Target: metallo-beta-lactamase domain-containing protein from unclassified Acidobacteriota

Target sequence: MRLIPIPAAHTDGDTLIHFTRADAIMAGDFYRSTEYPNIDRNNGGSLKGMIDGLNAVIQLAGPATKIIPGHGDSADRTAVAAHRDMIVALRDKVAPLVRQGKTQEEVVAAKLTNEFDSKVTGATAMTGDRFVGQVYAELK

Starting minibinder sequence: SLEPRFNALIARVKASPSSSPEFEALLDRMDSRVASLIKSRSYVSAEILYEAMIEVAEEYLAEAESQ

Co-folded model of the target and the binder:
């Protein structure tokens, strides 16, 4: 078992737990395999910390490693990489709207998550809109 | 099921003379994650985590006995 610190991003601690014999990684609340992500900004969560944590999981995981999310059933490295790529894509879509002076309400109304709904297990407008709003708040 | 095995191992870890508060707290956090996963019906994740936790607890106890 190895403890891998993840600086600056989530509520309970910044530590991944790698079970080296079981070939499993216990990820924190920065990763969920159901619904859109949740950045717990009130408890020190950040978009950067979420991406850093996902990158650490991807770098640590082997091809057969089971990733235990904070919410949802286990994933593999490929699924975690796709999740990270979606987050980066949404950040890159929100950033220019922030620079154009759009309001949070305008950015959320653009429904940027719609193109990902078929790939997010349990996708809802509520969790998608919440996440985009959290990305906006960080980039503003 | 894995829950009775894990609970018995936790009791053995806490009774060990070489038990550390840091390791006990870590096991308690893992157990809380399992409870949360079960509450959300993420049973595959809960089973994987229980199996990993049992292995870690058994390795900890085996190392303590070799000291």
């Amino acid at each position: 078992m190895r403890l891998i610190p993840i600086p600056a991003a989530h509520t309970d601690g910044d530590t991944l737990i790698h079970f080296t014999r079981a070939d499993a990684i216990m990820a924190g609340d920065f990763y969920r395999s159901t619904e859109y992500p949740n950045i717990d900004r009130n408890n020190g969560g950040s978009l950067k910390g979420m991406i850093d944590g996902l990158n650490a999981v991807i770098q640590l995981a082997g091809p057969a490693t089971k990733i235990i999310p904070g919410h949802g059933d286990s994933a593999d490295r490929t699924a975690v990489a796709a999740h990270r790529d979606m987050i980066v894509a949404l950040r890159d879509k929100v950033a220019p709207l922030v620079r154009q002076g759009k309001t949070q309400e305008e950015v959320v109304a653009a429904k940027l998550t719609n193109e990902f709904d078929s790939k997010v297990t349990g996708a809802t407008a509520m969790t998608g809109d919440r996440f985009v709003g959290q990305v906006y708040a960080e980039l503003k | 099921s894995l829950e009775p095995r894990f609970n018995a191992l936790i009791a053995r870890v806490k009774a060990s003379p070489s038990s550390s508060p840091e390791f006990e707290a870590l096991l308690d956090r893992m157990d809380s994650r399992v409870a949360s996963l079960i509450k959300s019906r993420s049973y595959v994740s809960a089973e994987i985590l229980y199996e990993a936790m049992i292995e870690v607890a058994e390795e900890y106890l085996a190392e303590a006995e070799s000291q």

All structures and binding effects described here are computed predictions, not laboratory measurements.

## Step 1: Position 56

What does V to E at position 56, in the binder's third helix, do?

Result: The substitution is predicted to boost binding, and this design becomes the baseline for further substitutions. E56 keeps valine's contacts with target M1 and F19 and adds a salt bridge to target R21, a likely source of the gain. Elsewhere, binder R33 trades two hydrogen bonds for a salt bridge to target D29, and binder M53 replaces M30 against target F19.

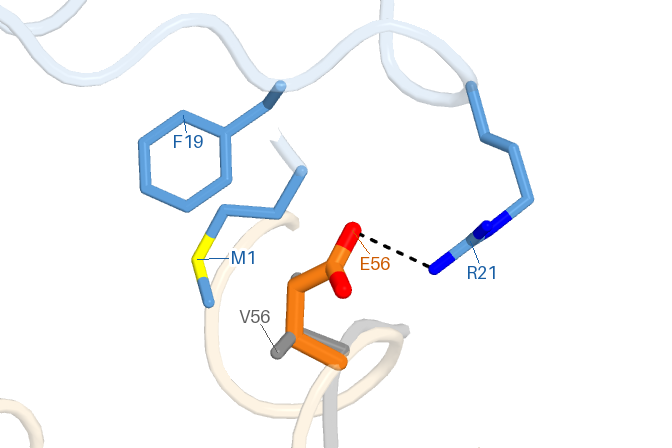
V to E at position 56 (old side chain gray, new orange), with target M1, F19 and R21 in blue. Each close-up shows one of several predicted models, with close polar atoms joined by dashes; the text counts only contacts that most of the models share.

## Step 2: Position 42

How does S to E at position 42, in a binder loop, fare?

Result: Binding is predicted to diminish, so S42 stays. Serine hydrogen-bonds to the backbone of target G72. Glutamate bonds to the backbone of target D73 instead, bringing two negative side chains close enough that they may repel.

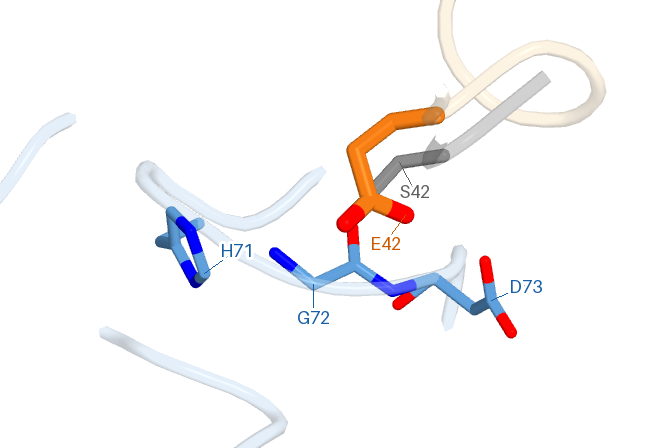
S to E at position 42, beside target H71, G72 and D73.

## Step 3: Position 59

What follows from E to Q at position 59, in helix 3?

Result: Predicted binding is about the same, and the baseline keeps E59. Glutamine loses the salt bridge to target R21 but still lies against that residue, suggesting that the charge is dispensable here.

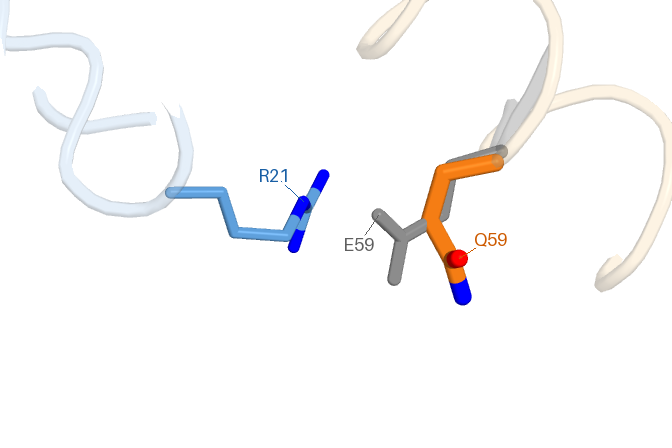
E to Q at position 59, beside target R21.

## Step 4: Position 23

What is the effect of F to L at position 23, in helix 2?

Result: This is predicted to diminish binding and is dropped. The phenylalanine ring rests against target M1, whereas the smaller leucine makes no lasting contact, probably for lack of reach.

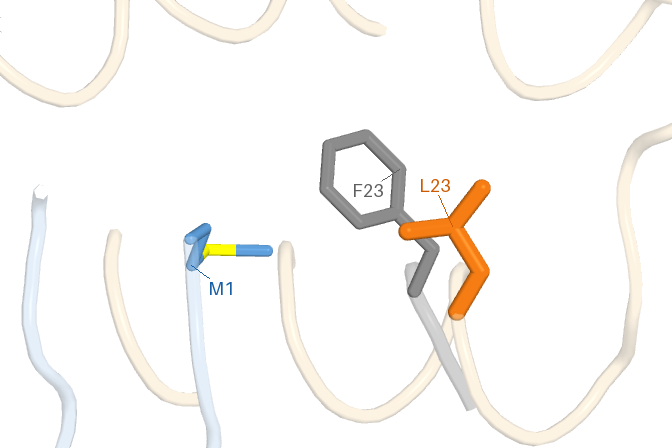
F to L at position 23, with target M1.

## Step 5: Positions 30, 41, 52 and 56

What happens with M to P at position 30, R to I at 41, A to L at 52 and E to I at 56?

Result: Together they are predicted to diminish binding sharply, and the baseline stands. No reliable bound arrangement emerges. Proline may disrupt helix 2 where it meets target I17, leucine may crowd target F19, and isoleucine at 56 cannot form a salt bridge with target R21.

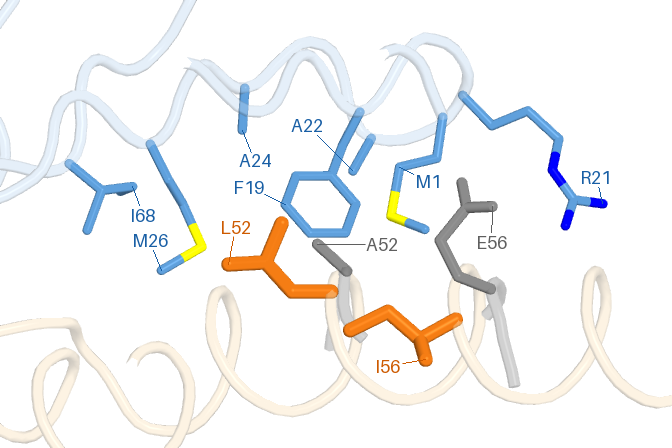
A to L at position 52 and E to I at 56, near target M1, F19 and R21.

## Step 6: Positions 33, 42, 49 and 59

How does the binder respond to R to L at position 33, S to T at 42, L to R at 49 and E to D at 59?

Result: Predicted binding diminishes greatly, so none is kept. The variant cannot be placed on the target with confidence. One plausible cause is the charge introduced at 49, where leucine sits among the target's hydrophobic F19, M26 and I68.

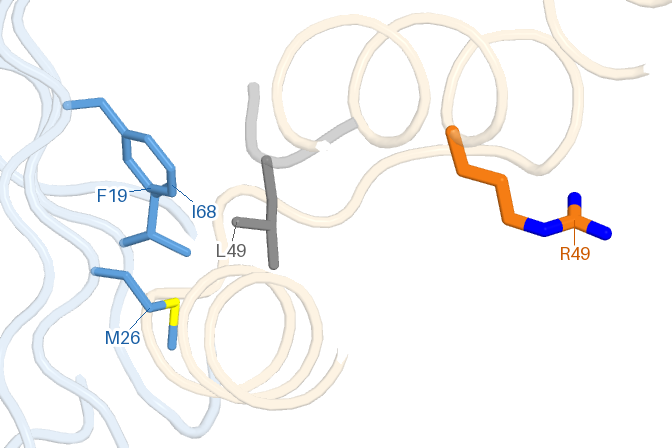
L to R at position 49, overlaid on the baseline pose, with target F19, M26 and I68.

## Step 7: Positions 30, 33, 41 and 56

What comes of M to D at position 30, R to Q at 33, R to H at 41 and E to A at 56?

Result: The set is predicted to diminish binding and is discarded. Binder Q33 and A56 give up the salt bridges to target D29 and R21, respectively. Binder D30 only grazes target I17, a nonpolar partner better matched to methionine. Any of these losses could contribute.

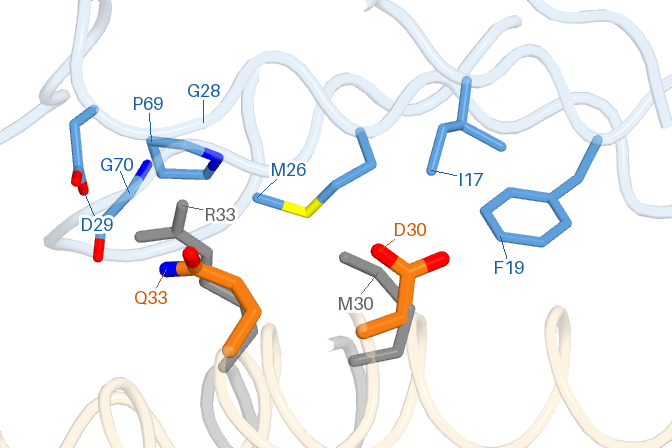
R to Q at position 33 and M to D at 30, near target I17, M26, D29 and G70.

## Step 8: Positions 23, 48, 49 and 56

What about F to Y at position 23, I to T at 48, L to W at 49 and E to W at 56?

Result: Binding is predicted to diminish steeply, leaving the baseline in place. Binder Y23 loses target M1, binder W49 loses target F19, and binder W56 has no salt bridge to target R21. Binder T48 still meets target K66 and I68, though with less nonpolar surface. The individual effects cannot be separated.

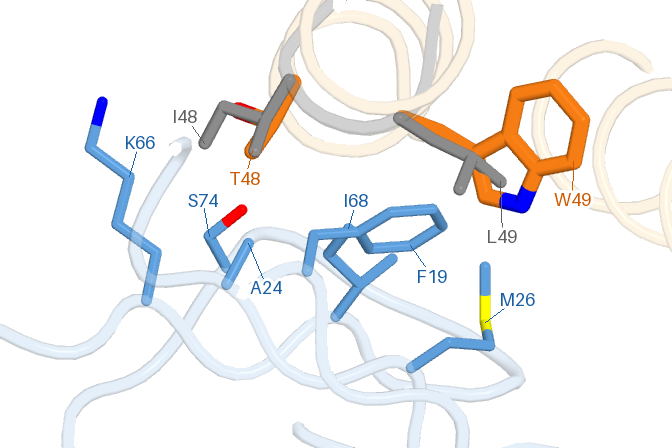
L to W at position 49 and I to T at 48, near target F19, M26, K66 and I68.

## Step 9: Position 59

What does E to G at position 59 do?

Result: This substitution is predicted to diminish binding greatly and is not kept. Glycine loses both the salt bridge and nearly all contact with target R21, and binder R33 loses its bridge to target D29. Since uncharged glutamine is tolerated, lost packing or glycine's tendency to loosen helices is a likelier cause than lost charge at 59.

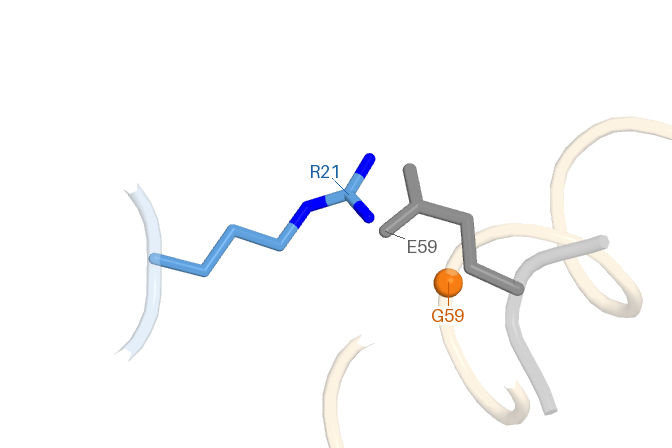
E to G at position 59, with target R21.

## Step 10: Positions 26, 36, 43 and 56

How do L to V at position 26, S to G at 36, Y to F at 43 and E to K at 56 fare?

Result: They are predicted to diminish binding severely, and the baseline holds. Without a dependable model of the complex, explanations are tentative. Lysine may repel target R21, valine may fall short of target M1, and glycine may destabilize helix 2.

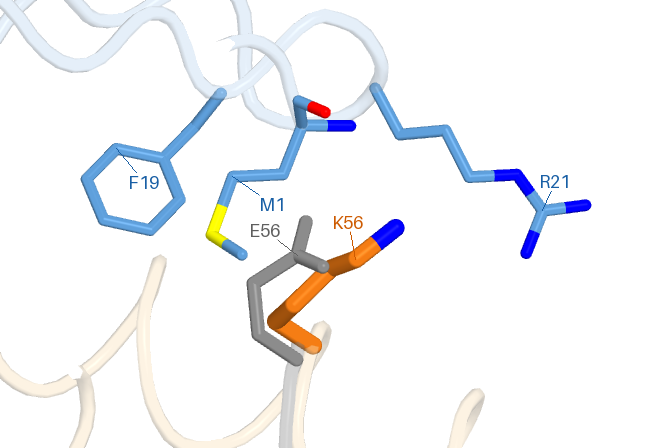
E to K at position 56, with target M1, F19 and R21.

## Step 11: Positions 23, 26, 45 and 59

What follows from F to K at position 23, L to W at 26, S to Y at 45 and E to Y at 59?

Result: Predicted binding diminishes sharply, so all four are dropped. The binder's placement becomes uncertain. Tyrosine may not fit where binder S45 hydrogen-bonds to the backbone of target G72 and S74, and the substitutions at 23 and 26 replace two partners of target M1.

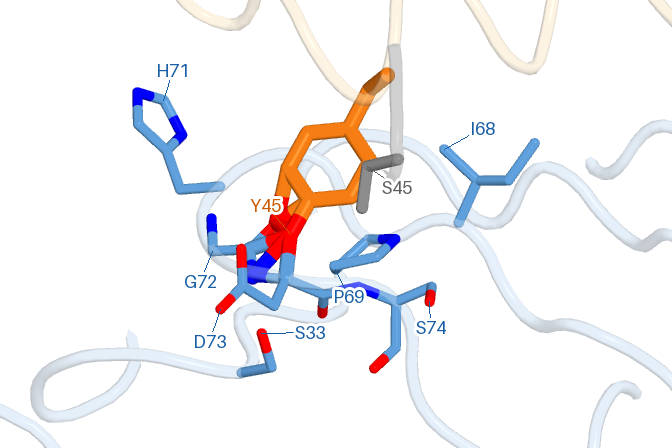
S to Y at position 45, near target G72, D73 and S74.

## Step 12: Positions 25, 37, 42 and 56

What happens with A to G at position 25, L to F at 37, S to E at 42 and E to D at 56?

Result: The combination is predicted to diminish binding and is set aside. Binder F37 gains firm contact with target I68, but the shorter D56 loses target F19 and R21. Binder E42, unfavorable alone, may add to the cost, although here it retains the hydrogen bond to target G72. Position 25 has no stable target contact either way.

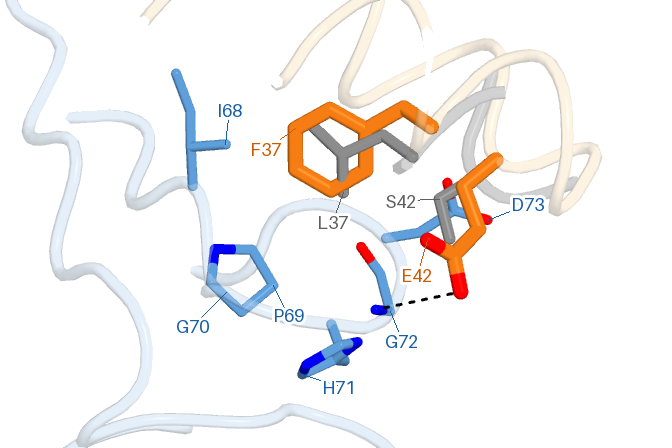
L to F at position 37 and S to E at 42, along target I68 through D73.

## Step 13: Positions 37, 44, 55 and 59

What comes of L to F at position 37, V to S at 44, E to D at 55 and E to F at 59?

Result: These are predicted to boost binding greatly, and all four enter the baseline. In helix 2, F37 settles against target I68 and G70, which leucine only brushes. Early in helix 3, S44 hydrogen-bonds to target D73 and S74, a polar loop that valine hardly engages.

Further along, binder D55 adds a salt bridge to target R21, while binder F59 gives up its bridge but still lies against that arginine, a common partner for aromatic rings. Binder E56 also gains a hydrogen bond to the backbone of target M1. No single substitution can be credited.

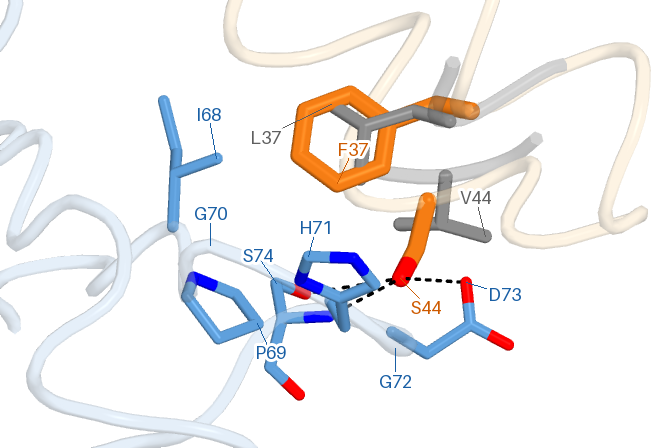
L to F at position 37 and V to S at 44, along target I68 through S74.

## Step 14: Positions 26, 43, 49 and 56

What is the effect of L to I at position 26, Y to H at 43, L to F at 49 and E to W at 56?

Result: Binding is predicted to diminish greatly, and none carries forward. Binder I26 adds contact with target L3, but binder H43 loses the backbone hydrogen bond to target D73. Binder F49 trades target F19 for M26, and binder W56 retains only packing against target M1. As in step 8, large rings at 49 and 56 may suit this surface poorly.

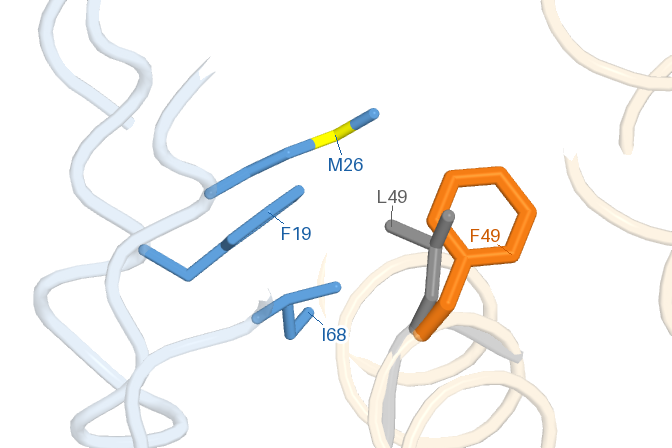
L to F at position 49, with target F19, M26 and I68.

## Step 15: Position 53

How does M to F at position 53, in helix 3, fare?

Result: It is predicted to diminish binding, so M53 stays. Methionine touches target F19, whereas phenylalanine finds no consistent partner. A flexible chain may reach where a rigid ring cannot.

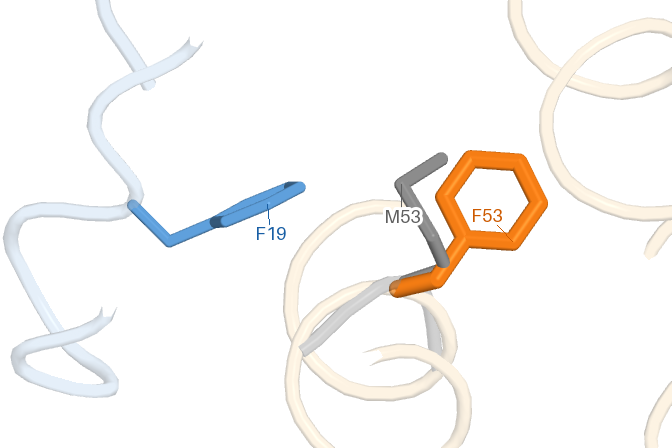
M to F at position 53, with target F19.

## Step 16: Position 37

What does F to W at position 37 do?

Result: Predicted binding diminishes, and F37 is retained. Tryptophan contacts target I17 and M26 in place of I68 and G70, suggesting that it is too large for phenylalanine's niche.

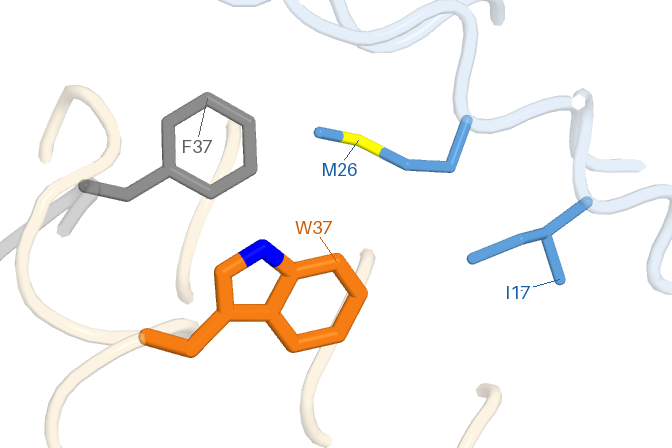
F to W at position 37, with target I17 and M26 and the old binder overlaid on the new pose.

## Step 17: Positions 42, 45, 48 and 59

What about S to N at position 42, S to I at 45, I to W at 48 and F to D at 59?

Result: The group is predicted to diminish binding sharply and is discarded. Binder I45 lacks the hydroxyl that bonds to the backbone of target G72 and S74, and binder W48 shifts from target K66 toward A22 and A24. A hydrogen bond from binder N42 to target D73 and a salt bridge from binder D59 to target R21 apparently cannot compensate.

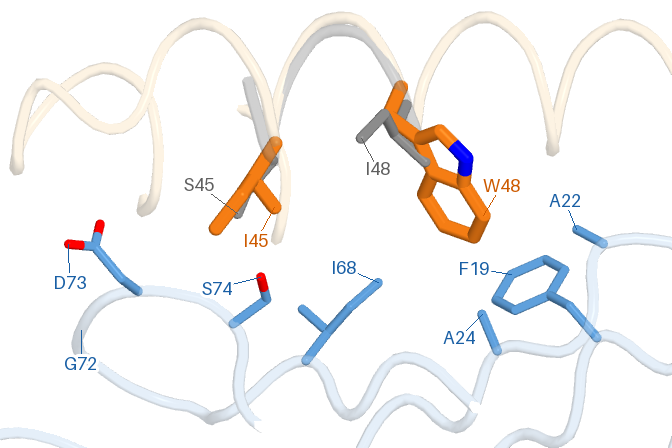
I to W at position 48 and S to I at 45, near target A22, A24, I68 and D73, with the old binder overlaid on the new pose.

## Step 18: Position 33

What follows from R to K at position 33, in helix 2?

Result: Binding is predicted to stay essentially unchanged, and R33 remains. Lysine preserves the contact with target M26 and the hydrogen bond to the backbone of target G70. It loses the salt bridge to target D29, which therefore seems to matter little.

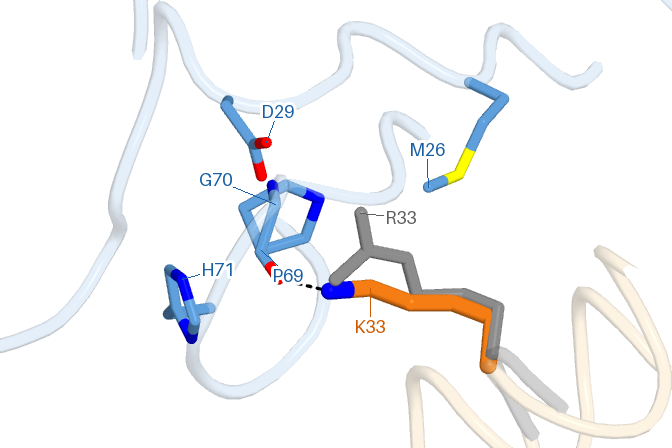
R to K at position 33, near target M26, D29 and G70.

## What this target wants

The best design comes from step 13 and is predicted to bind far better than the start. It carries L to F at position 37, V to S at 44, E to D at 55, V to E at 56 and E to F at 59.

Final sequence: SLEPRFNALIARVKASPSSSPEFEALLDRMDSRVASFIKSRSYSSAEILYEAMIDEAEFYLAEAESQ

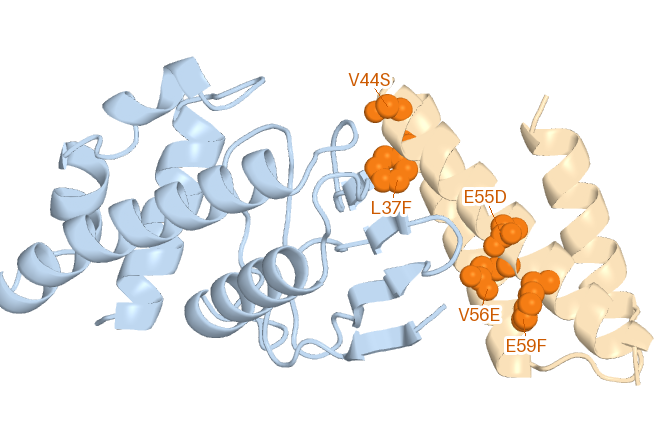
The final complex, with the target pale blue, the binder pale orange and the substituted side chains as orange spheres.

The predictions favor fitted hydrophobic side chains across target M1, I17, F19 and I68, supplied by binder F23, L26, M30, F37, I48, L49, A52 and M53. Single substitutions support F23, F37 and M53 most directly. At the target's G72 to S74 loop, they favor small hydrogen-bonding residues: serines at binder 42, 44 and 45, the latter two tested only in combinations.

Around target R21, the favored binder has glutamate at 56, an acid at 55 and a side chain at 59 large enough to pack, charged or not. Arginine and lysine both serve at 33. The predictions argue against acid at 42, glycine at 59, leucine at 23 and extra bulk at 37 or 53. Less directly, they discourage proline at 30 and bulky or charged replacements at 49.